# Fitting a nanobody to a bacterial GIY-YIG domain protein

A cysteine at the end of a lysine-rich helix marks this site on a bacterial GIY-YIG domain-containing protein. Nearby lie a β-strand edge, several arginines and a C-terminal loop.

Target: MKKGRKREWAVYILRCGDGSLYTGIAKDVAARVERHRRGKGAAYTRTHLPVRLVYQEPRRTRSSALIREAQIKRMSRSSKKKMICGRYAGIDKIQN

Starting nanobody: EVQLVESGGGVVQPGRSLRLSCAASGFTLSDYNMHWVRQAPGKGLEWIGNIFYDGDTYYNPSLKSLVTISRDDSTNTLYLQMNSLRAEDTAIYYCARTGPYYTYGGREFVSWGKGTLVTVSS

Predicted starting complex, target first:
Amino acid sequence: MKKGRKREWAVYILRCGDGSLYTGIAKDVAARVERHRRGKGAAYTRTHLPVRLVYQEPRRTRSSALIREAQIKRMSRSSKKKMICGRYAGIDKIQN
Amino acid sequence: EVQLVESGGGVVQPGRSLRLSCAASGFTLSDYNMHWVRQAPGKGLEWIGNIFYDGDTYYNPSLKSLVTISRDDSTNTLYLQMNSLRAEDTAIYYCARTGPYYTYGGREFVSWGKGTLVTVSS
Repeated sequence: MKKGRKREWAVYILRCGDGSLYTGIAKDVAARVERHRRGKGAAYTRTHLPVRLVYQEPRRTRSSALIREAQIKRMSRSSKKKMICGRYAGIDKIQN
Repeated sequence: EVQLVESGGGVVQPGRSLRLSCAASGFTLSDYNMHWVRQAPGKGLEWIGNIFYDGDTYYNPSLKSLVTISRDDSTNTLYLQMNSLRAEDTAIYYCARTGPYYTYGGREFVSWGKGTLVTVSS
């Protein structure tokens, strides 16, 4: 059971109200997503509510998170979707 | 209580079609990425495909021409349509729910059903 806040960076992806995908970075993904939900995030997400977290990827440093964010932003929508859900292709075992 | 109940399995002749159902309760299907997987006798689990929360589908390349995944949000039911069935499609078929989002590097399998047996036999 964790009692403190993690301080690792993460790259995250939100599903927006029109189905579009928004990529960002944060140290506290849950807090950042909540700010987006309340309309206090980015200009894009503010006009495309509601938003929902669909992906996160921990990174050790802010620089690594920024590099990864740029990589993800260059990906096609199809490639992003495969990344979000295609990670389970060839799954060994499904657990409850 | 999260529950997934597969149905529609049985014995079918080669070349026929079959539609499996997965009735979900305790959660809304469109909030999650949902998957179908199967296990043939004596083999490991094989991923069939999924349906993304926006309705887009992705399939195992080896099966993509034979299967279609769909969802009826009004009945909270997931479907697997299988066509041109072959003996090698004999397996227990499962639907599975992962968490509402994917964390890279994690193993996040949340719930799956008991499965429904499909036997393809002449």

The structures here are computed rather than measured, so every effect on binding is a prediction. Numbering runs sequentially along each chain, not by an antibody scheme. Each round alters the working design, the best so far.

## Round 1: Y102W, V110Y, S111G

In the binder's CDR3, Tyr102 pairs its backbone with target Val54 and Gln56 and rests against Tyr55. Val110 grazes target Gln95 and Asn96; Ser111 has no steady partner. Against the starting design, the variant loses on predicted affinity. No reliable pose emerges to explain why.

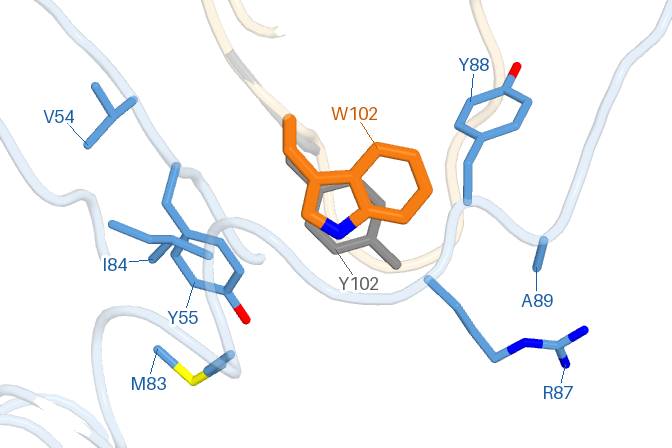
Y102W near target Val54, Tyr55 and Ile84, with the old side chain gray, the new orange and target residues blue. The close-ups each come from a single predicted structure, whose polar contacts are dashed; only those that persist from model to model count as bonds in the text.

## Round 2: Y101V, F109Q

CDR3's Tyr101 lies against target Leu53, Val54 and Gln56, while Phe109 brushes target Asn96. The computed reading is a probable gain in affinity, and both changes carry forward. Val101 trades target Gln56 for Tyr55, and Gln109 makes no lasting contact. A compact hydrophobe may suit the strand, though neither change is isolated.

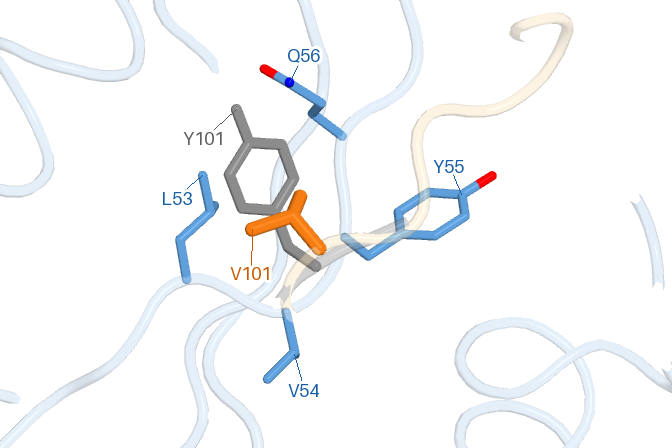
Y101V beside target Leu53 through Gln56.

## Round 3: Y102I, T103G

Binder Tyr102 pairs with the target strand and touches its Tyr55 and the helix's Ile84; Thr103 hydrogen-bonds to target Gln56. The changes are predicted to render the binder far less potent, and no dependable pose results. Losing a ring while adding flexible glycine may unsettle the pairing.

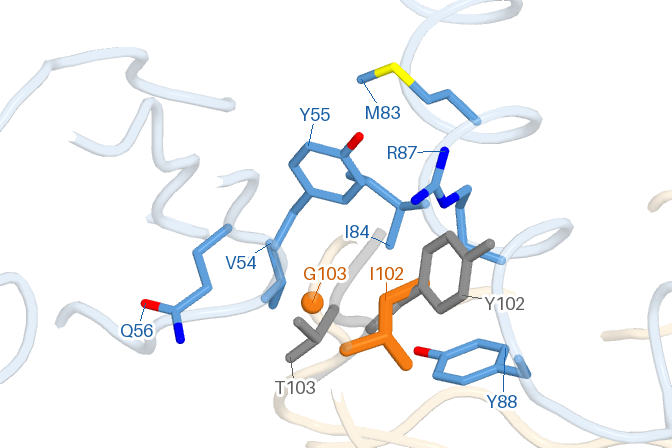
Y102I and T103G near target Val54, Tyr55 and Gln56.

## Round 4: Y53W, Y58L, E108R

CDR2's Tyr53 touches target Arg15 and Leu21 and hydrogen-bonds to the Gly19 backbone. Tyr58 meets target Lys81 and Lys82, and CDR3's Glu108 skims target Ala89. The variant wins on predicted affinity and becomes the working design.

Trp53 loses the hydrogen bond but adds target Lys81 and Ile84, while Leu58 retains target Lys82. Arg108 hydrogen-bonds to the backbone of target Ile84 and Cys85. The broader ring may bridge strand and helix, and arginine plausibly suits the carbonyls at a helix end, but the credit cannot be divided.

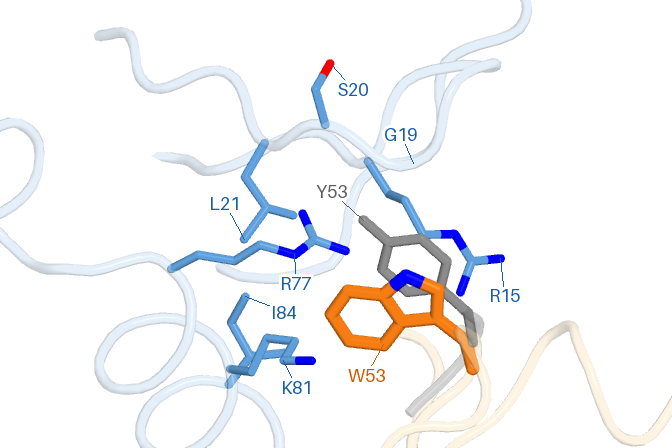
Y53W among target Arg15, Leu21, Lys81 and Ile84.

## Round 5: W53F, V101Y

Binder Trp53 spans target Arg15, Leu21, Lys81 and Ile84; Val101 covers target Leu53 and Val54. The modelled verdict is probably a large loss of affinity. Phe53 meets target Arg15 and Val54 but misses the helix. Tyr101 exchanges target Val54 for Gln56, and binder Tyr102 loses its backbone bond to Val54. Both helix contact and strand pairing seem to suffer.

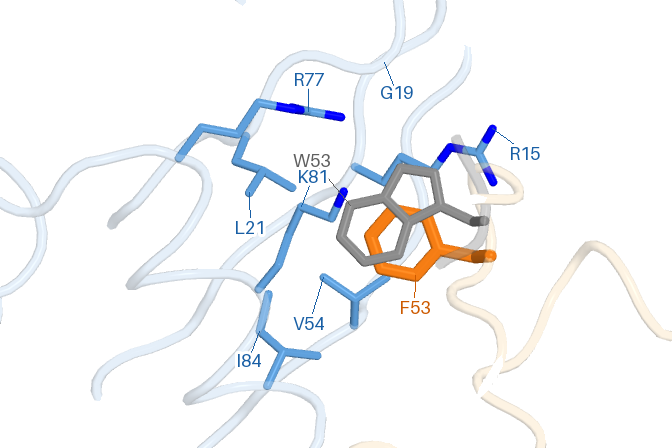
W53F near target Arg15, Val54 and Ile84.

## Round 6: D56K

CDR2's Asp56 forms a salt bridge with target Lys81. Reversing its charge is expected to leave the binder far less potent. The variant has no trustworthy pose, but repulsion from this basic patch is a reasonable inference.

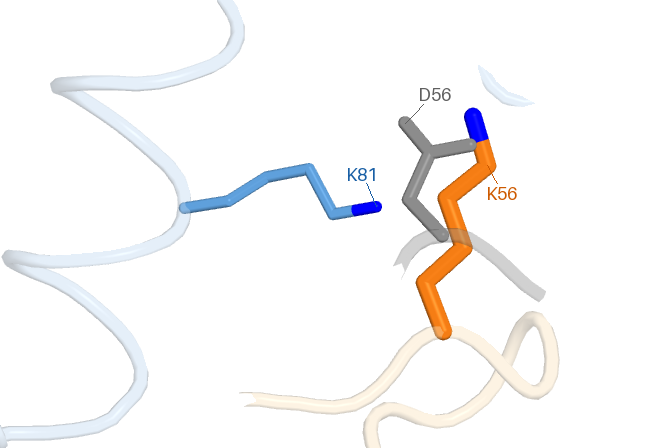
D56K beside target Lys81.

## Round 7: D31E, N33L, F52W

In CDR1, Asp31 forms salt bridges with target Arg15 and Arg52, and Asn33 touches target Cys85. CDR2's Phe52 leans on target Lys81 and Cys85. Against the working design, the variant loses on computed affinity. Glu31 touches target Arg52 without bridging, Leu33 scarcely reaches Cys85, and Trp52 swaps that cysteine for target Ile84. The lost ion pairs may contribute.

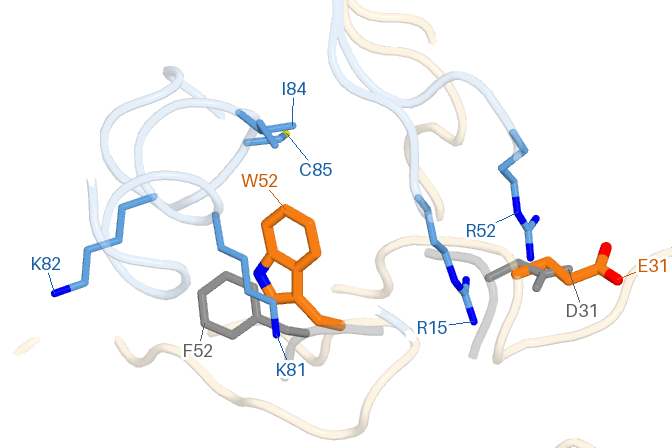
F52W and D31E with target Arg15, Arg52, Lys81 and Cys85.

## Round 8: S30R

CDR1's Ser30 only grazes target Arg15. The prediction is probably no real difference, so serine stays. Arg30 gains a backbone-mediated hydrogen bond with target Arg15, perhaps offset by losses elsewhere, including binder Trp53's contact with target Ile84.

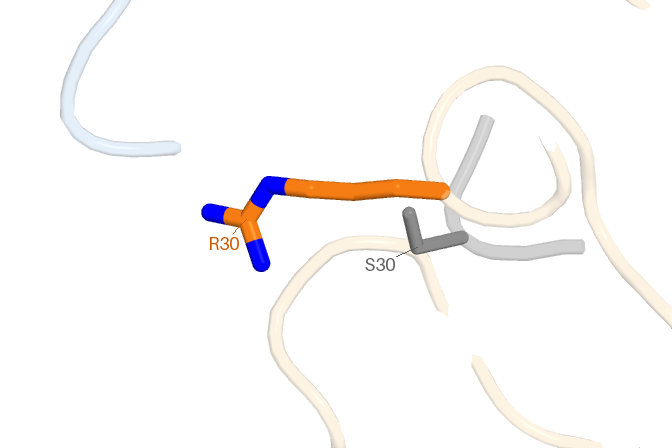
S30R, with no target residue close enough to draw.

## Round 9: R108E, Q109F

Binder Arg108 bonds to the backbone of target Ile84 and Cys85; Gln109 has no regular partner. In the model, these reversions render the binder less potent. The pose shifts, Glu108 hydrogen-bonds to target Tyr88, and Phe109 remains unengaged. Glutamate cannot donate hydrogen bonds to carbonyls, which may explain the decline.

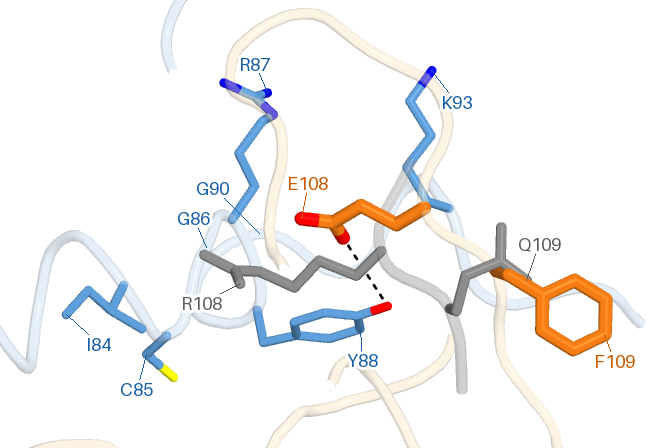
R108E and Q109F near target Ile84, Cys85 and Tyr88.

## Round 10: F52Y, Y102N, V110A

Binder Phe52 contacts target Lys81 and Cys85, Tyr102 pairs with the target strand, and Val110 brushes target Ile91. The variant trails the working design on predicted affinity. Those contacts all survive, and Asn102 adds a hydrogen bond to the backbone of target Met83, while binder Arg108 loses its bond to target Ile84. The contacts offer no clear explanation.

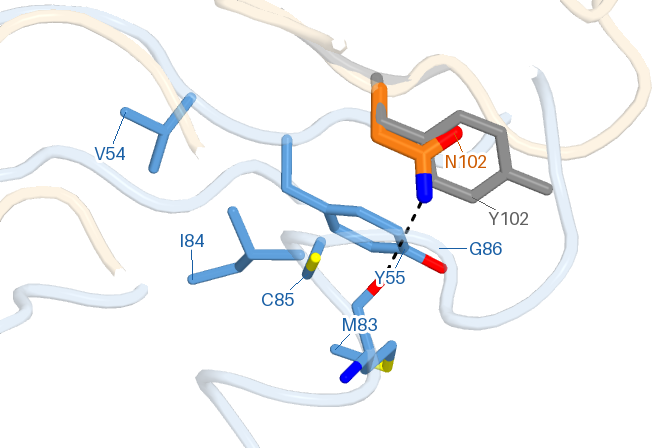
Y102N beside target Val54, Tyr55 and Met83.

## Round 11: W53Y, V101Y, R108E

Binder Trp53 reaches from target Arg15 to the helix, Val101 sits on the strand, and Arg108 holds the helix end. The computed reading is a probable loss of affinity. Tyr53 keeps only target Arg15, Tyr101 adds target Gln56, and Glu108 moves to target Arg87 and Ile94. A looser hold on the helix may be responsible.

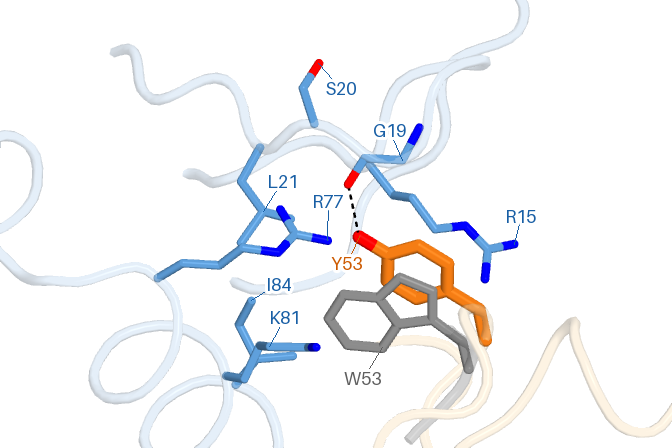
W53Y near target Arg15, Leu21 and Lys81.

## Round 12: D54Y

CDR2's Asp54 forms salt bridges with target Arg77 and Lys81. The change is predicted to render the binder far more potent, and it joins the working design.

Tyr54 lies against target Arg15 in a shifted pose. Binder Trp47 gains target Cys85, Phe52 gains target Ile84, and Trp53 gains target Arg52, although binder Asp31 loses its salt bridges. Aromatic rings pair well with arginine's flat charged group, while exposed ion pairs must compete with water. The benefit probably reflects the whole rearrangement as well as the new ring.

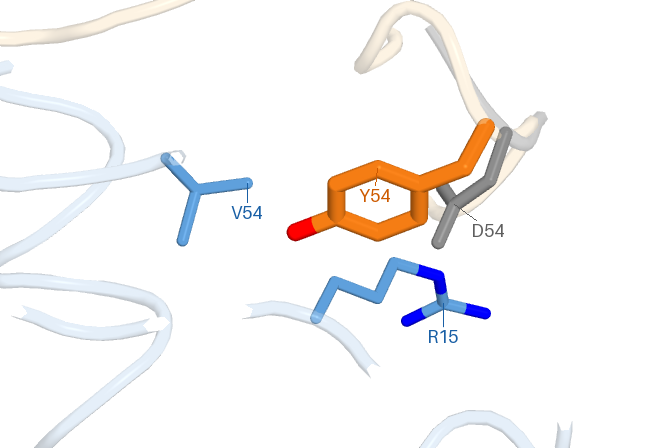
D54Y near target Arg15 and Val54, with the old binder laid onto the new pose.

## Round 13: W53Y, D56Q, R108L

Binder Trp53 now touches target Arg15, Arg52 and Val54, and Asp56 pairs with target Arg15. Arg108 bonds to the backbone of target Cys85, Gly86 and Ala89. The variant loses heavily on predicted affinity. Tyr53 retains only target Arg52, Gln56 merely skims the basic patch, and Leu108 meets target Ile94. Lost charge pairing, hydrogen bonding and ring area probably add up.

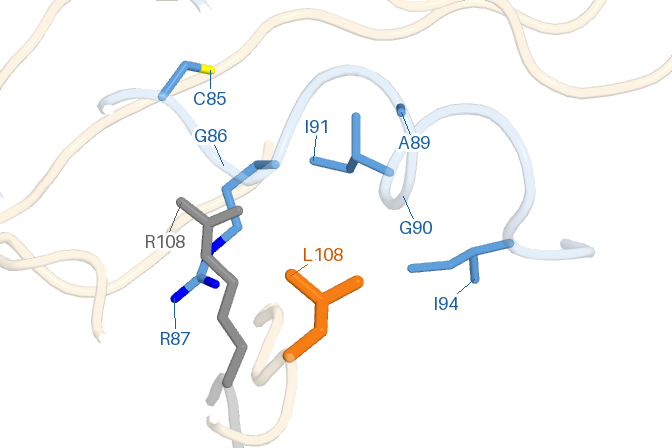
R108L near target Cys85, Gly86, Ala89 and Ile94.

## Round 14: F52L, W53F, Y54D

Binder Phe52 covers target Lys81, Ile84 and Cys85, while Trp53 and Tyr54 share target Arg15. The modelled verdict is probably a steep fall in affinity. Leu52 keeps only target Cys85, Phe53 loses target Arg52, and Asp54 forms a salt bridge with target Arg15. Ion pairing apparently cannot replace the aromatic surface.

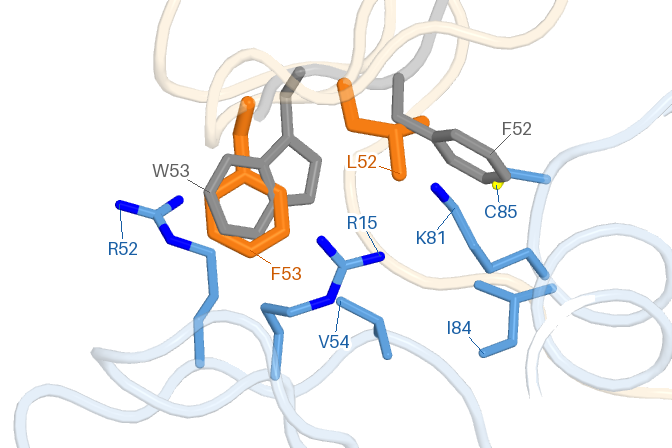
W53F and F52L among target Arg15, Arg52, Ile84 and Cys85.

## Round 15: R108Y

Binder Arg108 hydrogen-bonds to the target backbone at Cys85, Gly86 and Ala89. Tyrosine is expected to make the binder far less potent. It touches target Lys93 instead, and binder Trp53 loses target Arg15. This isolated change suggests that arginine's reach and hydrogen-bond donors matter more than bulk.

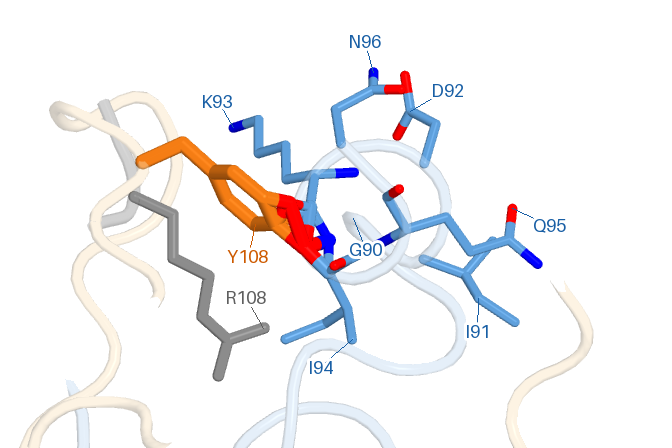
R108Y beside the target loop from Gly90 to Asn96.

## Round 16: T103N

Binder Thr103 touches and hydrogen-bonds to target Gln56. The variant roughly ties with the working design on predicted affinity, so threonine stays. Asn103 makes the same contacts, suggesting that either small polar side chain serves.

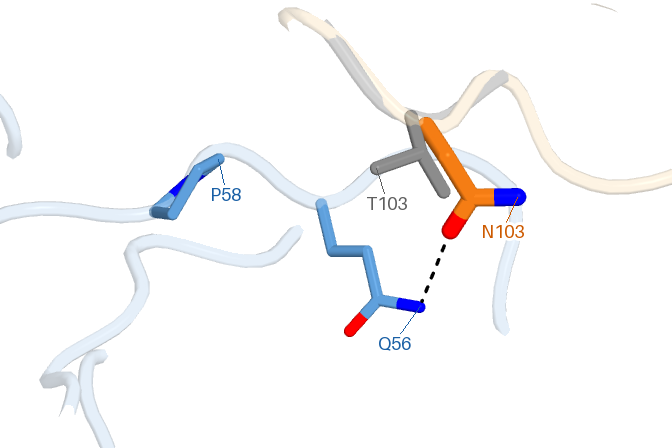
T103N beside target Gln56 and Pro58.

## The resulting design

The best design comes from round 12 and carries Y53W, D54Y, Y58L, Y101V, E108R and F109Q. Its interface is confidently modelled, and it is predicted to bind far better than the start.

Final nanobody: EVQLVESGGGVVQPGRSLRLSCAASGFTLSDYNMHWVRQAPGKGLEWIGNIFWYGDTLYNPSLKSLVTISRDDSTNTLYLQMNSLRAEDTAIYYCARTGPVYTYGGRRQVSWGKGTLVTVSS

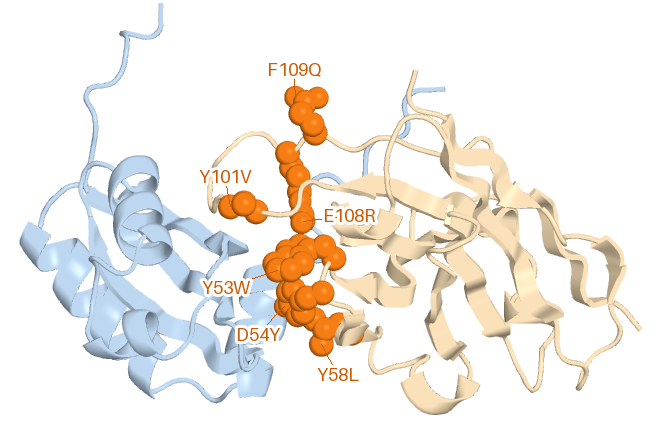
The final complex, with the target pale blue, the binder pale orange and changed side chains as orange spheres.

## What the target asks of a binder

Along the target strand, the predictions favor backbone pairing from binder Tyr102 and Tyr104, with compact Val101 and a small polar residue at 103. In CDR2 they favor aromatics: Phe52 against the target helix, and Trp53 and Tyr54 around target Arg15, which also pairs with binder Asp56. Binder Arg108 supplies hydrogen bonds to the backbone at and beyond target Cys85, while framework Leu45, Trp47 and Trp112 cover the target's C-terminal loop.

Single changes support Tyr54, Asp56 and Arg108 most directly; the evidence for Phe52, Trp53, Val101 and Tyr102 comes from combined changes. The predictions argue against lysine at binder position 56, smaller side chains at 52 and 53, and replacing Tyr102 or Arg108. They also caution against keeping an acid merely because the target is basic: at binder position 54, a ring is predicted to do far better.